Client: The target is the tail terminator from Alphaproteobacteria: MPSTRERVLQAVADLLKTALPQAAHSRNEVKPQIIPAGGFVNVDDGDPGEPEVTLNPTTYIFSHEIPVEVAANGTRSLSAEARLDAMLQAIGTAVAADRTLGGLCDYLLVSAATTEPLTAEGAPVSRAALIGITAVYGTPDPLN
The starting minibinder is: DSSSSSSSFAAAWYALELAYQKLRADYRDFRREARRRRRRGERDDRRDRRIERAYKKAFLKLFKARYQLYYKNQ

Structure prediction before any mutation:
Amino acid sequence: MPSTRERVLQAVADLLKTALPQAAHSRNEVKPQIIPAGGFVNVDDGDPGEPEVTLNPTTYIFSHEIPVEVAANGTRSLSAEARLDAMLQAIGTAVAADRTLGGLCDYLLVSAATTEPLTAEGAPVSRAALIGITAVYGTPDPLN
Amino acid sequence: DSSSSSSSFAAAWYALELAYQKLRADYRDFRREARRRRRRGERDDRRDRRIERAYKKAFLKLFKARYQLYYKNQ
């Protein structure tokens, strides 16, 4: 059985896949990429950080920011900005609908998006965003 | 570097990978130090948000560089 950290990461990735079924989804992707017509989503494991410890019973509480890269192409009918915005809205709606990942975490928080145009000679007009999904979760064992 | 003689693409890719790894490490260190400052009662939320945004911009510029590398090699 995967650790709590890994189960949280998998559940966040699954939540994003459900929210954006037309996008290509990856995890810890660092290779050069095209952006498919349905968009691109990459979940980085991030850093769980140092836990807070509570007692009675002993519980390690993590505030784990999970970086998520999101990218979209423009089309003839919709700009890259509009398509990226739609992807971000879908993510926000999905998190709002399941803030506990079915009970795996205490709650999810979503950061504001930082955005950047993607420009390259010979490339489609595109735009990318970086958001952080922070999962707050406790475990009796920080390695499980 | 002579290992990149197989393609200039491979050398550029490797340089981006190293830049990404360093940026991840620097951001991790910033986040950990920010948490320690908060625990010590020394938080400065405006400064930390500004630095955080700068890191996120840097991550996106590396994403853009990976995107550009793909098209340069086409």

Consultant: All structures and effects of sequence changes discussed here are computed predictions, not measurements.

Client: Do the binder changes F9Y and R24N leave the target bound more firmly than the starting design does?

Consultant: No, less firmly, by prediction. Both sit in the binder's first helix. Y9 rests on target P32 as F9 did, but neutral N24 hardly reaches target D44, which R24 held in a salt bridge. That loss is the likelier cause, so the starting design remains the current lead.

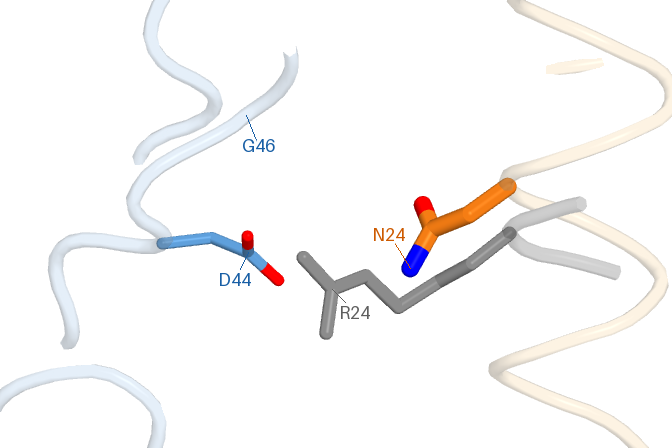
R24N near target D44 and G46, with the old side chain gray, the new one orange and target residues blue. Each close-up shows one of several predicted models, with close polar atoms joined by dashes; only those that persist from model to model count as bonds in the text.

Client: Would you expect R28K with R35K to destabilise the complex?

Consultant: No, it is likely stabilised. Along the first helix, K28 adds a salt bridge to its contact with target D47, while binder R32 loses its own. K35 trades a hydrogen bond to the target backbone at S63 for one at E50. Either change could be responsible, and both enter the current lead.

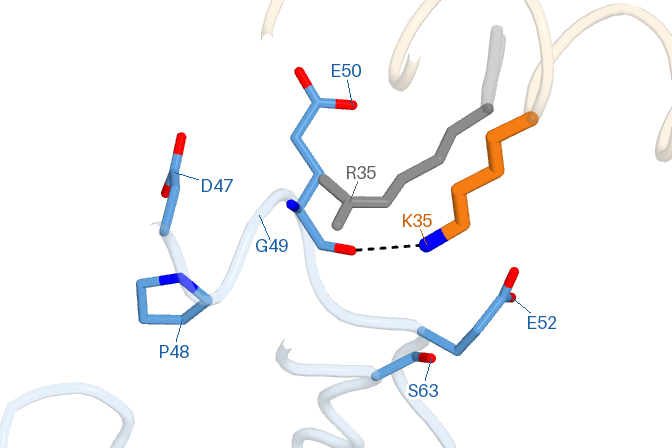
R35K with target D47, E50, E52 and S63.

Client: What happens to binding with R31S and L60H?

Consultant: It probably deteriorates sharply, and no reliable pose emerges. R31 formed a salt bridge with target E65, while L60, in the second helix, lay against the target's strands at T114 to E116 and A128 to L130. Serine loses the charge and histidine brings polarity into a snug site. Either could hurt.

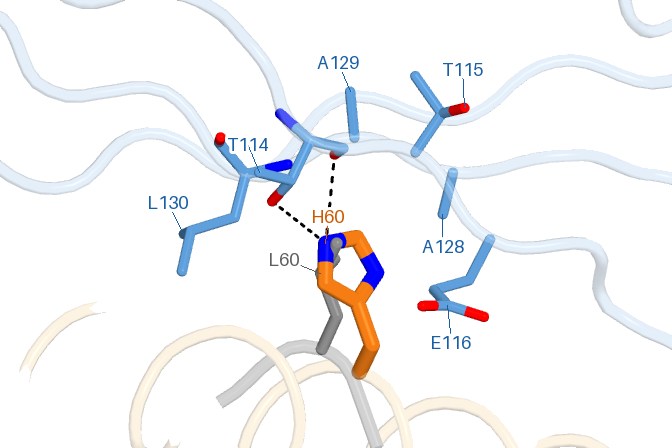
L60H with target T114 to E116 and A128 to L130.

Client: Summarise the binding consequence of R66T.

Consultant: Reduced binding is predicted. From the second helix, R66 paired with target E69, touched V30 and hydrogen-bonded to the E29 backbone. Threonine only touches target P32. This single change suggests that a long, positive side chain is useful for spanning loop and strand.

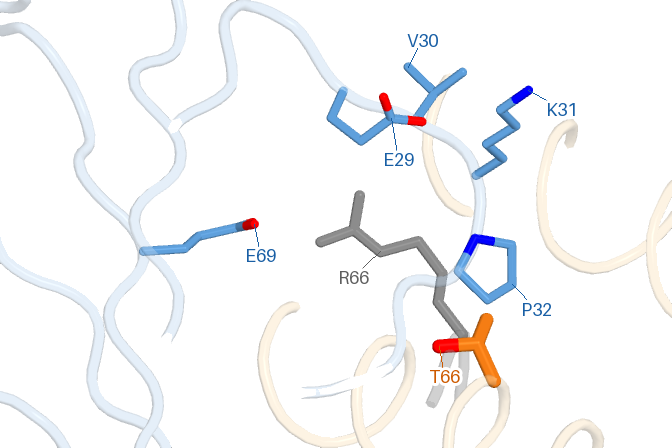
R66T with target E29 to P32 and E69.

Client: Is Y27F with L60E likely to harm binding?

Consultant: Yes, likely very harmful, with no dependable pose. F27 lacks the hydroxyl that bonded to target E65, and E60 would put a negative charge in leucine's packing site, beside target E116. Replacing L60 is a recurring suspect, though not an isolated one.

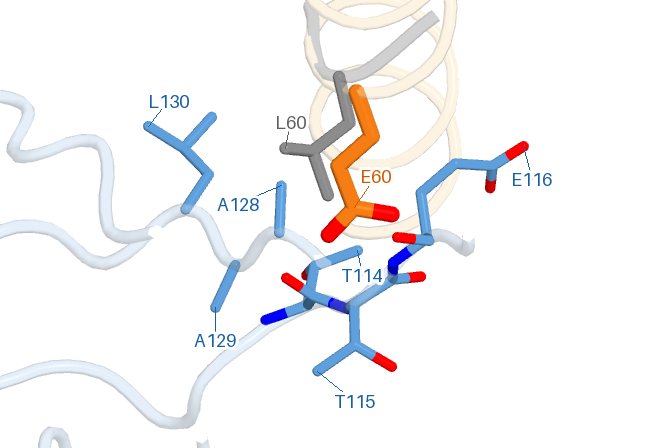
L60E, laid onto the earlier design's pose, with target T114 to E116 and A128 to L130.

Client: Does Y20R hold the target more firmly than the current lead does?

Consultant: Yes, more firmly in the prediction. The first-helix tyrosine's hydrogen bond to target D44 becomes a salt bridge, and binder W13 gains a hydrogen bond to the target's V30 backbone. Positive charge seems to suit this acidic spot, and R20 is carried forward.

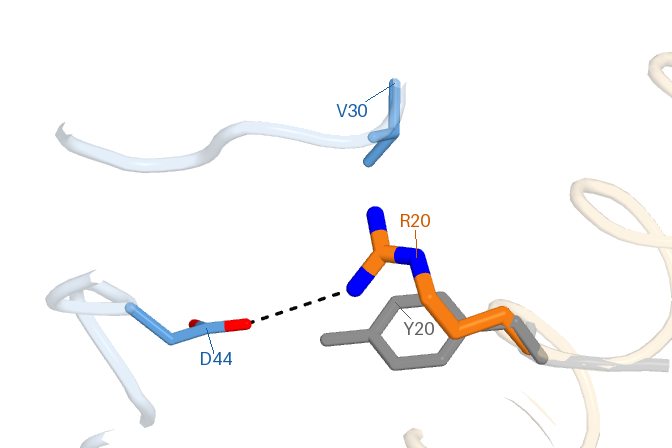
Y20R with target V30 and D44.

Client: Would F9Y, R39K and K56M together destabilise the complex?

Consultant: Yes, it is likely destabilised. Y9 stays on target P32, and K39 gains a salt bridge to target E52. In the second helix, M56 keeps lysine's packing on target T114 and L130 but loses its pairing with E65. Binder R24 also swings from target D44 to E65. That reshuffling may be the cost, but no single change can be blamed.

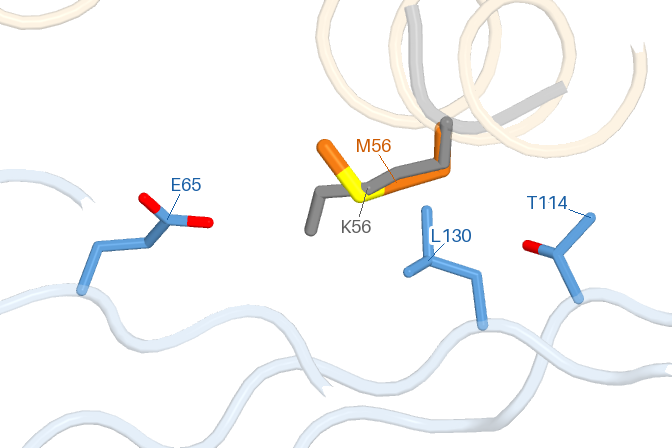
K56M with target E65, T114 and L130.

Client: What happens to binding with R39K and K61R?

Consultant: It probably stays level. K39 pairs with target E52, which R39 only grazed, and second-helix R61 turns a contact with target E116 into a salt bridge. Extra charge pairs do not guarantee a gain, and the current lead stands.

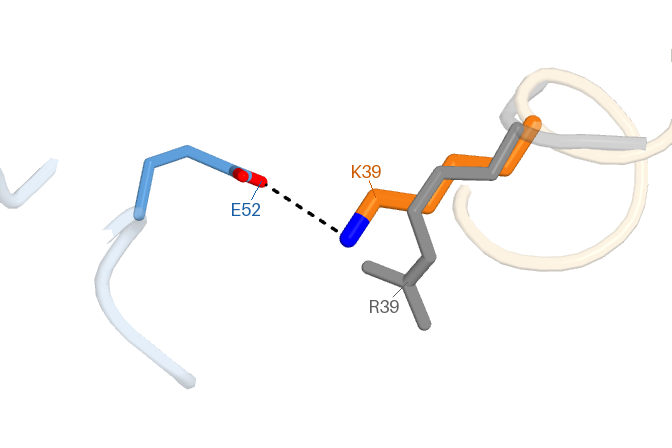
R39K with target E52.

Client: How would you sum up the binder's E52R variant?

Consultant: Essentially unaltered binding is expected. This second-helix glutamate sat near the like-charged target E65, and arginine forms a salt bridge there instead. However, binder K56 and K28 lose their bridges to target E65 and D47, perhaps cancelling the benefit. The change is not kept here.

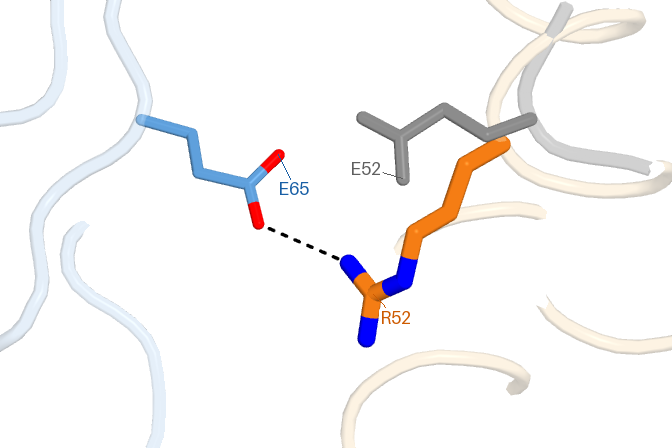
Binder E52R with target E65.

Client: Are R24K and K64V likely to be harmful?

Consultant: No, likely neutral. K24 preserves the salt bridge to target D44. In the second helix, V64 still touches target L118 but gives up lysine's bridge to E116 and hydrogen bond to the P117 backbone, which seem dispensable. The current lead is unchanged.

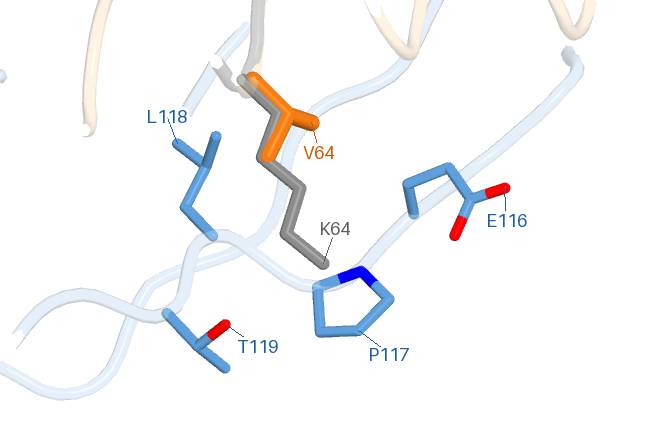
K64V with target E116 to T119.

Client: Do R24Y, K35H and Y67E give a firmer hold than the current lead?

Consultant: No, a far weaker one is predicted, with no trustworthy pose. R24 and K35 paired with target D44 and E52, and their replacements are largely uncharged. Second-helix Y67 covered target I35, L118, A120 and A123, a nonpolar patch that should suit glutamate poorly. Any of these could contribute.

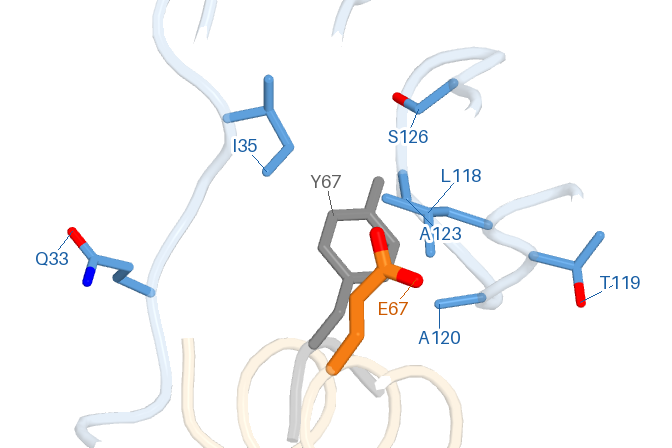
Y67E, laid onto the earlier design's pose, with target I35, L118, A120, A123 and S126.

Client: Would you expect E17Y, K56A and R66Y to destabilise the complex?

Consultant: Yes, it is likely much less stable. First-helix Y17 touches target V30 as glutamate did. A56 loses the salt bridge to target E65, and Y66 loses the one to E69, retaining only contact with P32. Binder R20 picks up target E69, apparently without making up the deficit. Together with R66T, this suggests arginine matters at 66.

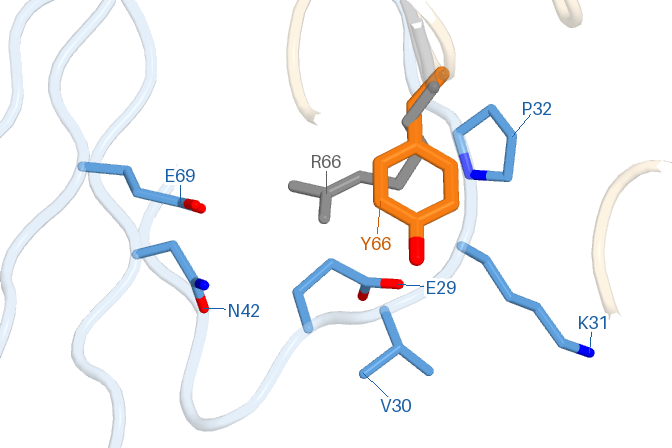
R66Y with target E29 to P32, N42 and E69.

Client: What happens to binding with E17Y, E52R and Y67I?

Consultant: It probably improves. Y17 lies on target V30, and R52 replaces repulsion with a salt bridge to target E65. I67 keeps nonpolar contact with target I35 and L118, though it loses tyrosine's hydrogen bond to S126. Binder R20 also reaches target E69, this time with R66 present. E52R alone was neutral, so the gain may come from the others or the combination. All three join the current lead.

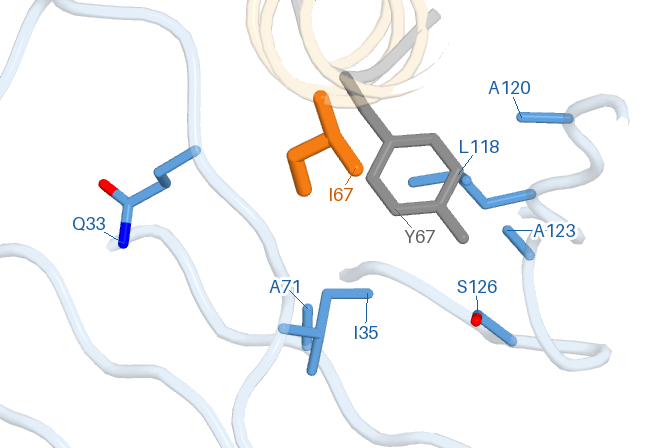
Y67I with target I35, L118, A120, A123 and S126.

Client: Summarise the consequence of K64V on its own.

Consultant: Binding is predicted to be about the same. Valine again keeps target L118 while dropping the polar links to E116 and P117. This supports the view that position 64 can do without its charge, but the current lead retains lysine.

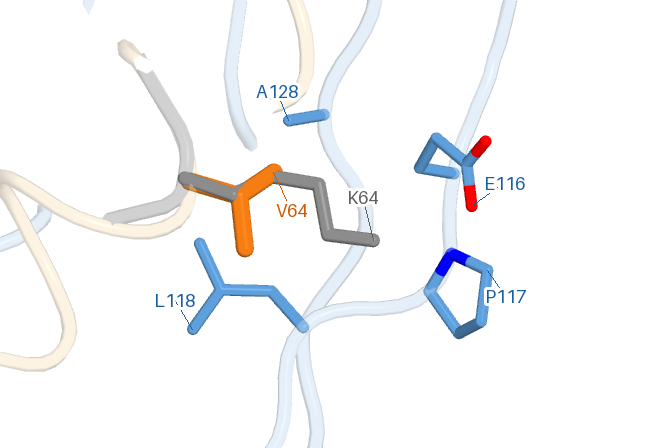
K64V with target E116 to L118 and A128.

Client: Are F9Y, F30W and K56M likely to harm binding?

Consultant: No, likely neutral. Y9 stays on target P32, and neither first-helix residue at 30 makes lasting target contact. M56 adds target I131 to lysine's contact with L130. Binder R52 has already taken over target E65, which may explain why K56's charge is now expendable. The current lead holds.

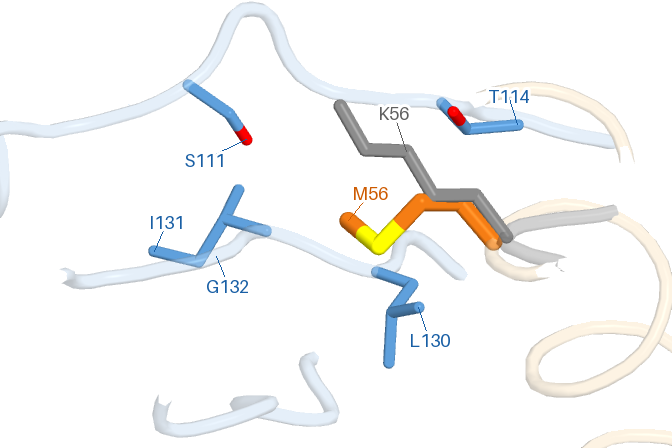
K56M with target S111, T114 and L130 to G132.

Client: Do R24F, L60M and F63K bind the target more firmly than the current lead?

Consultant: No, much less firmly by prediction, and the pose is uncertain. F24 cannot form a salt bridge with target D44, and M60 reshapes leucine's fit. K63 puts a charge where the second helix's phenylalanine nestled against target F40, V70, A71 and A128. Their separate effects are unknown.

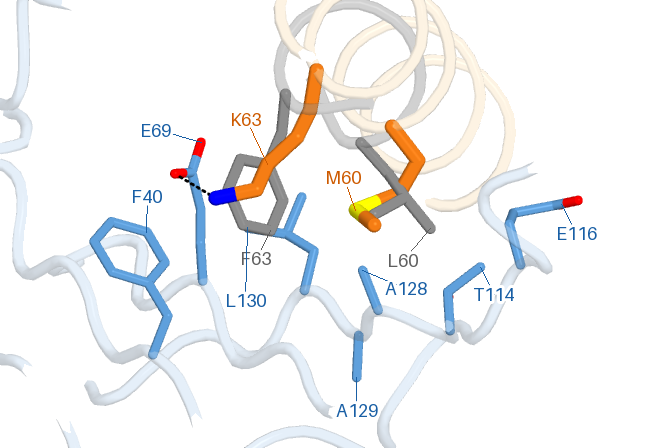
L60M and F63K with target F40, E69, T114, E116 and A128 to L130.

Client: Which design is best overall, and what does this target want?

Consultant: The best carries E17Y, Y20R, R28K, R35K, E52R and Y67I, and is predicted to bind far better than the start, with a confidently modelled interface: DSSSSSSSFAAAWYALYLARQKLRADYKDFRREAKRRRRRGERDDRRDRRIRRAYKKAFLKLFKARIQLYYKNQ

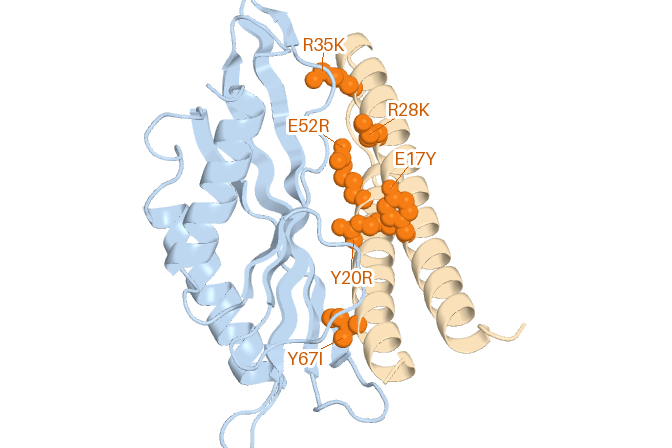
The final complex, with the target pale blue, the binder pale orange and side chains that differ from the start as orange spheres.

Consultant: The predictions favor positive side chains facing the target's acidic residues. Binder R20 and either arginine or lysine at 24 meet target D44, R31 meets D47 and E65, K35 meets E52, and R66 meets E69. Single changes best support R20 and R66. Target E65 also appears to want a positive partner at binder position 52 or 56.

They also favor hydrophobic binder residues F59, L60, F63 and I67 across the target's strands, with aromatic F9, W13, Y17, Y70 and Y71 against its loops. Positions 30 and 64 look tolerant. The designs that fare poorly argue against removing the charge at 24 or 66, or placing polar or charged residues at 60, 63 or 67, although the warnings for 24, 60, 63 and 67 rest on combined changes.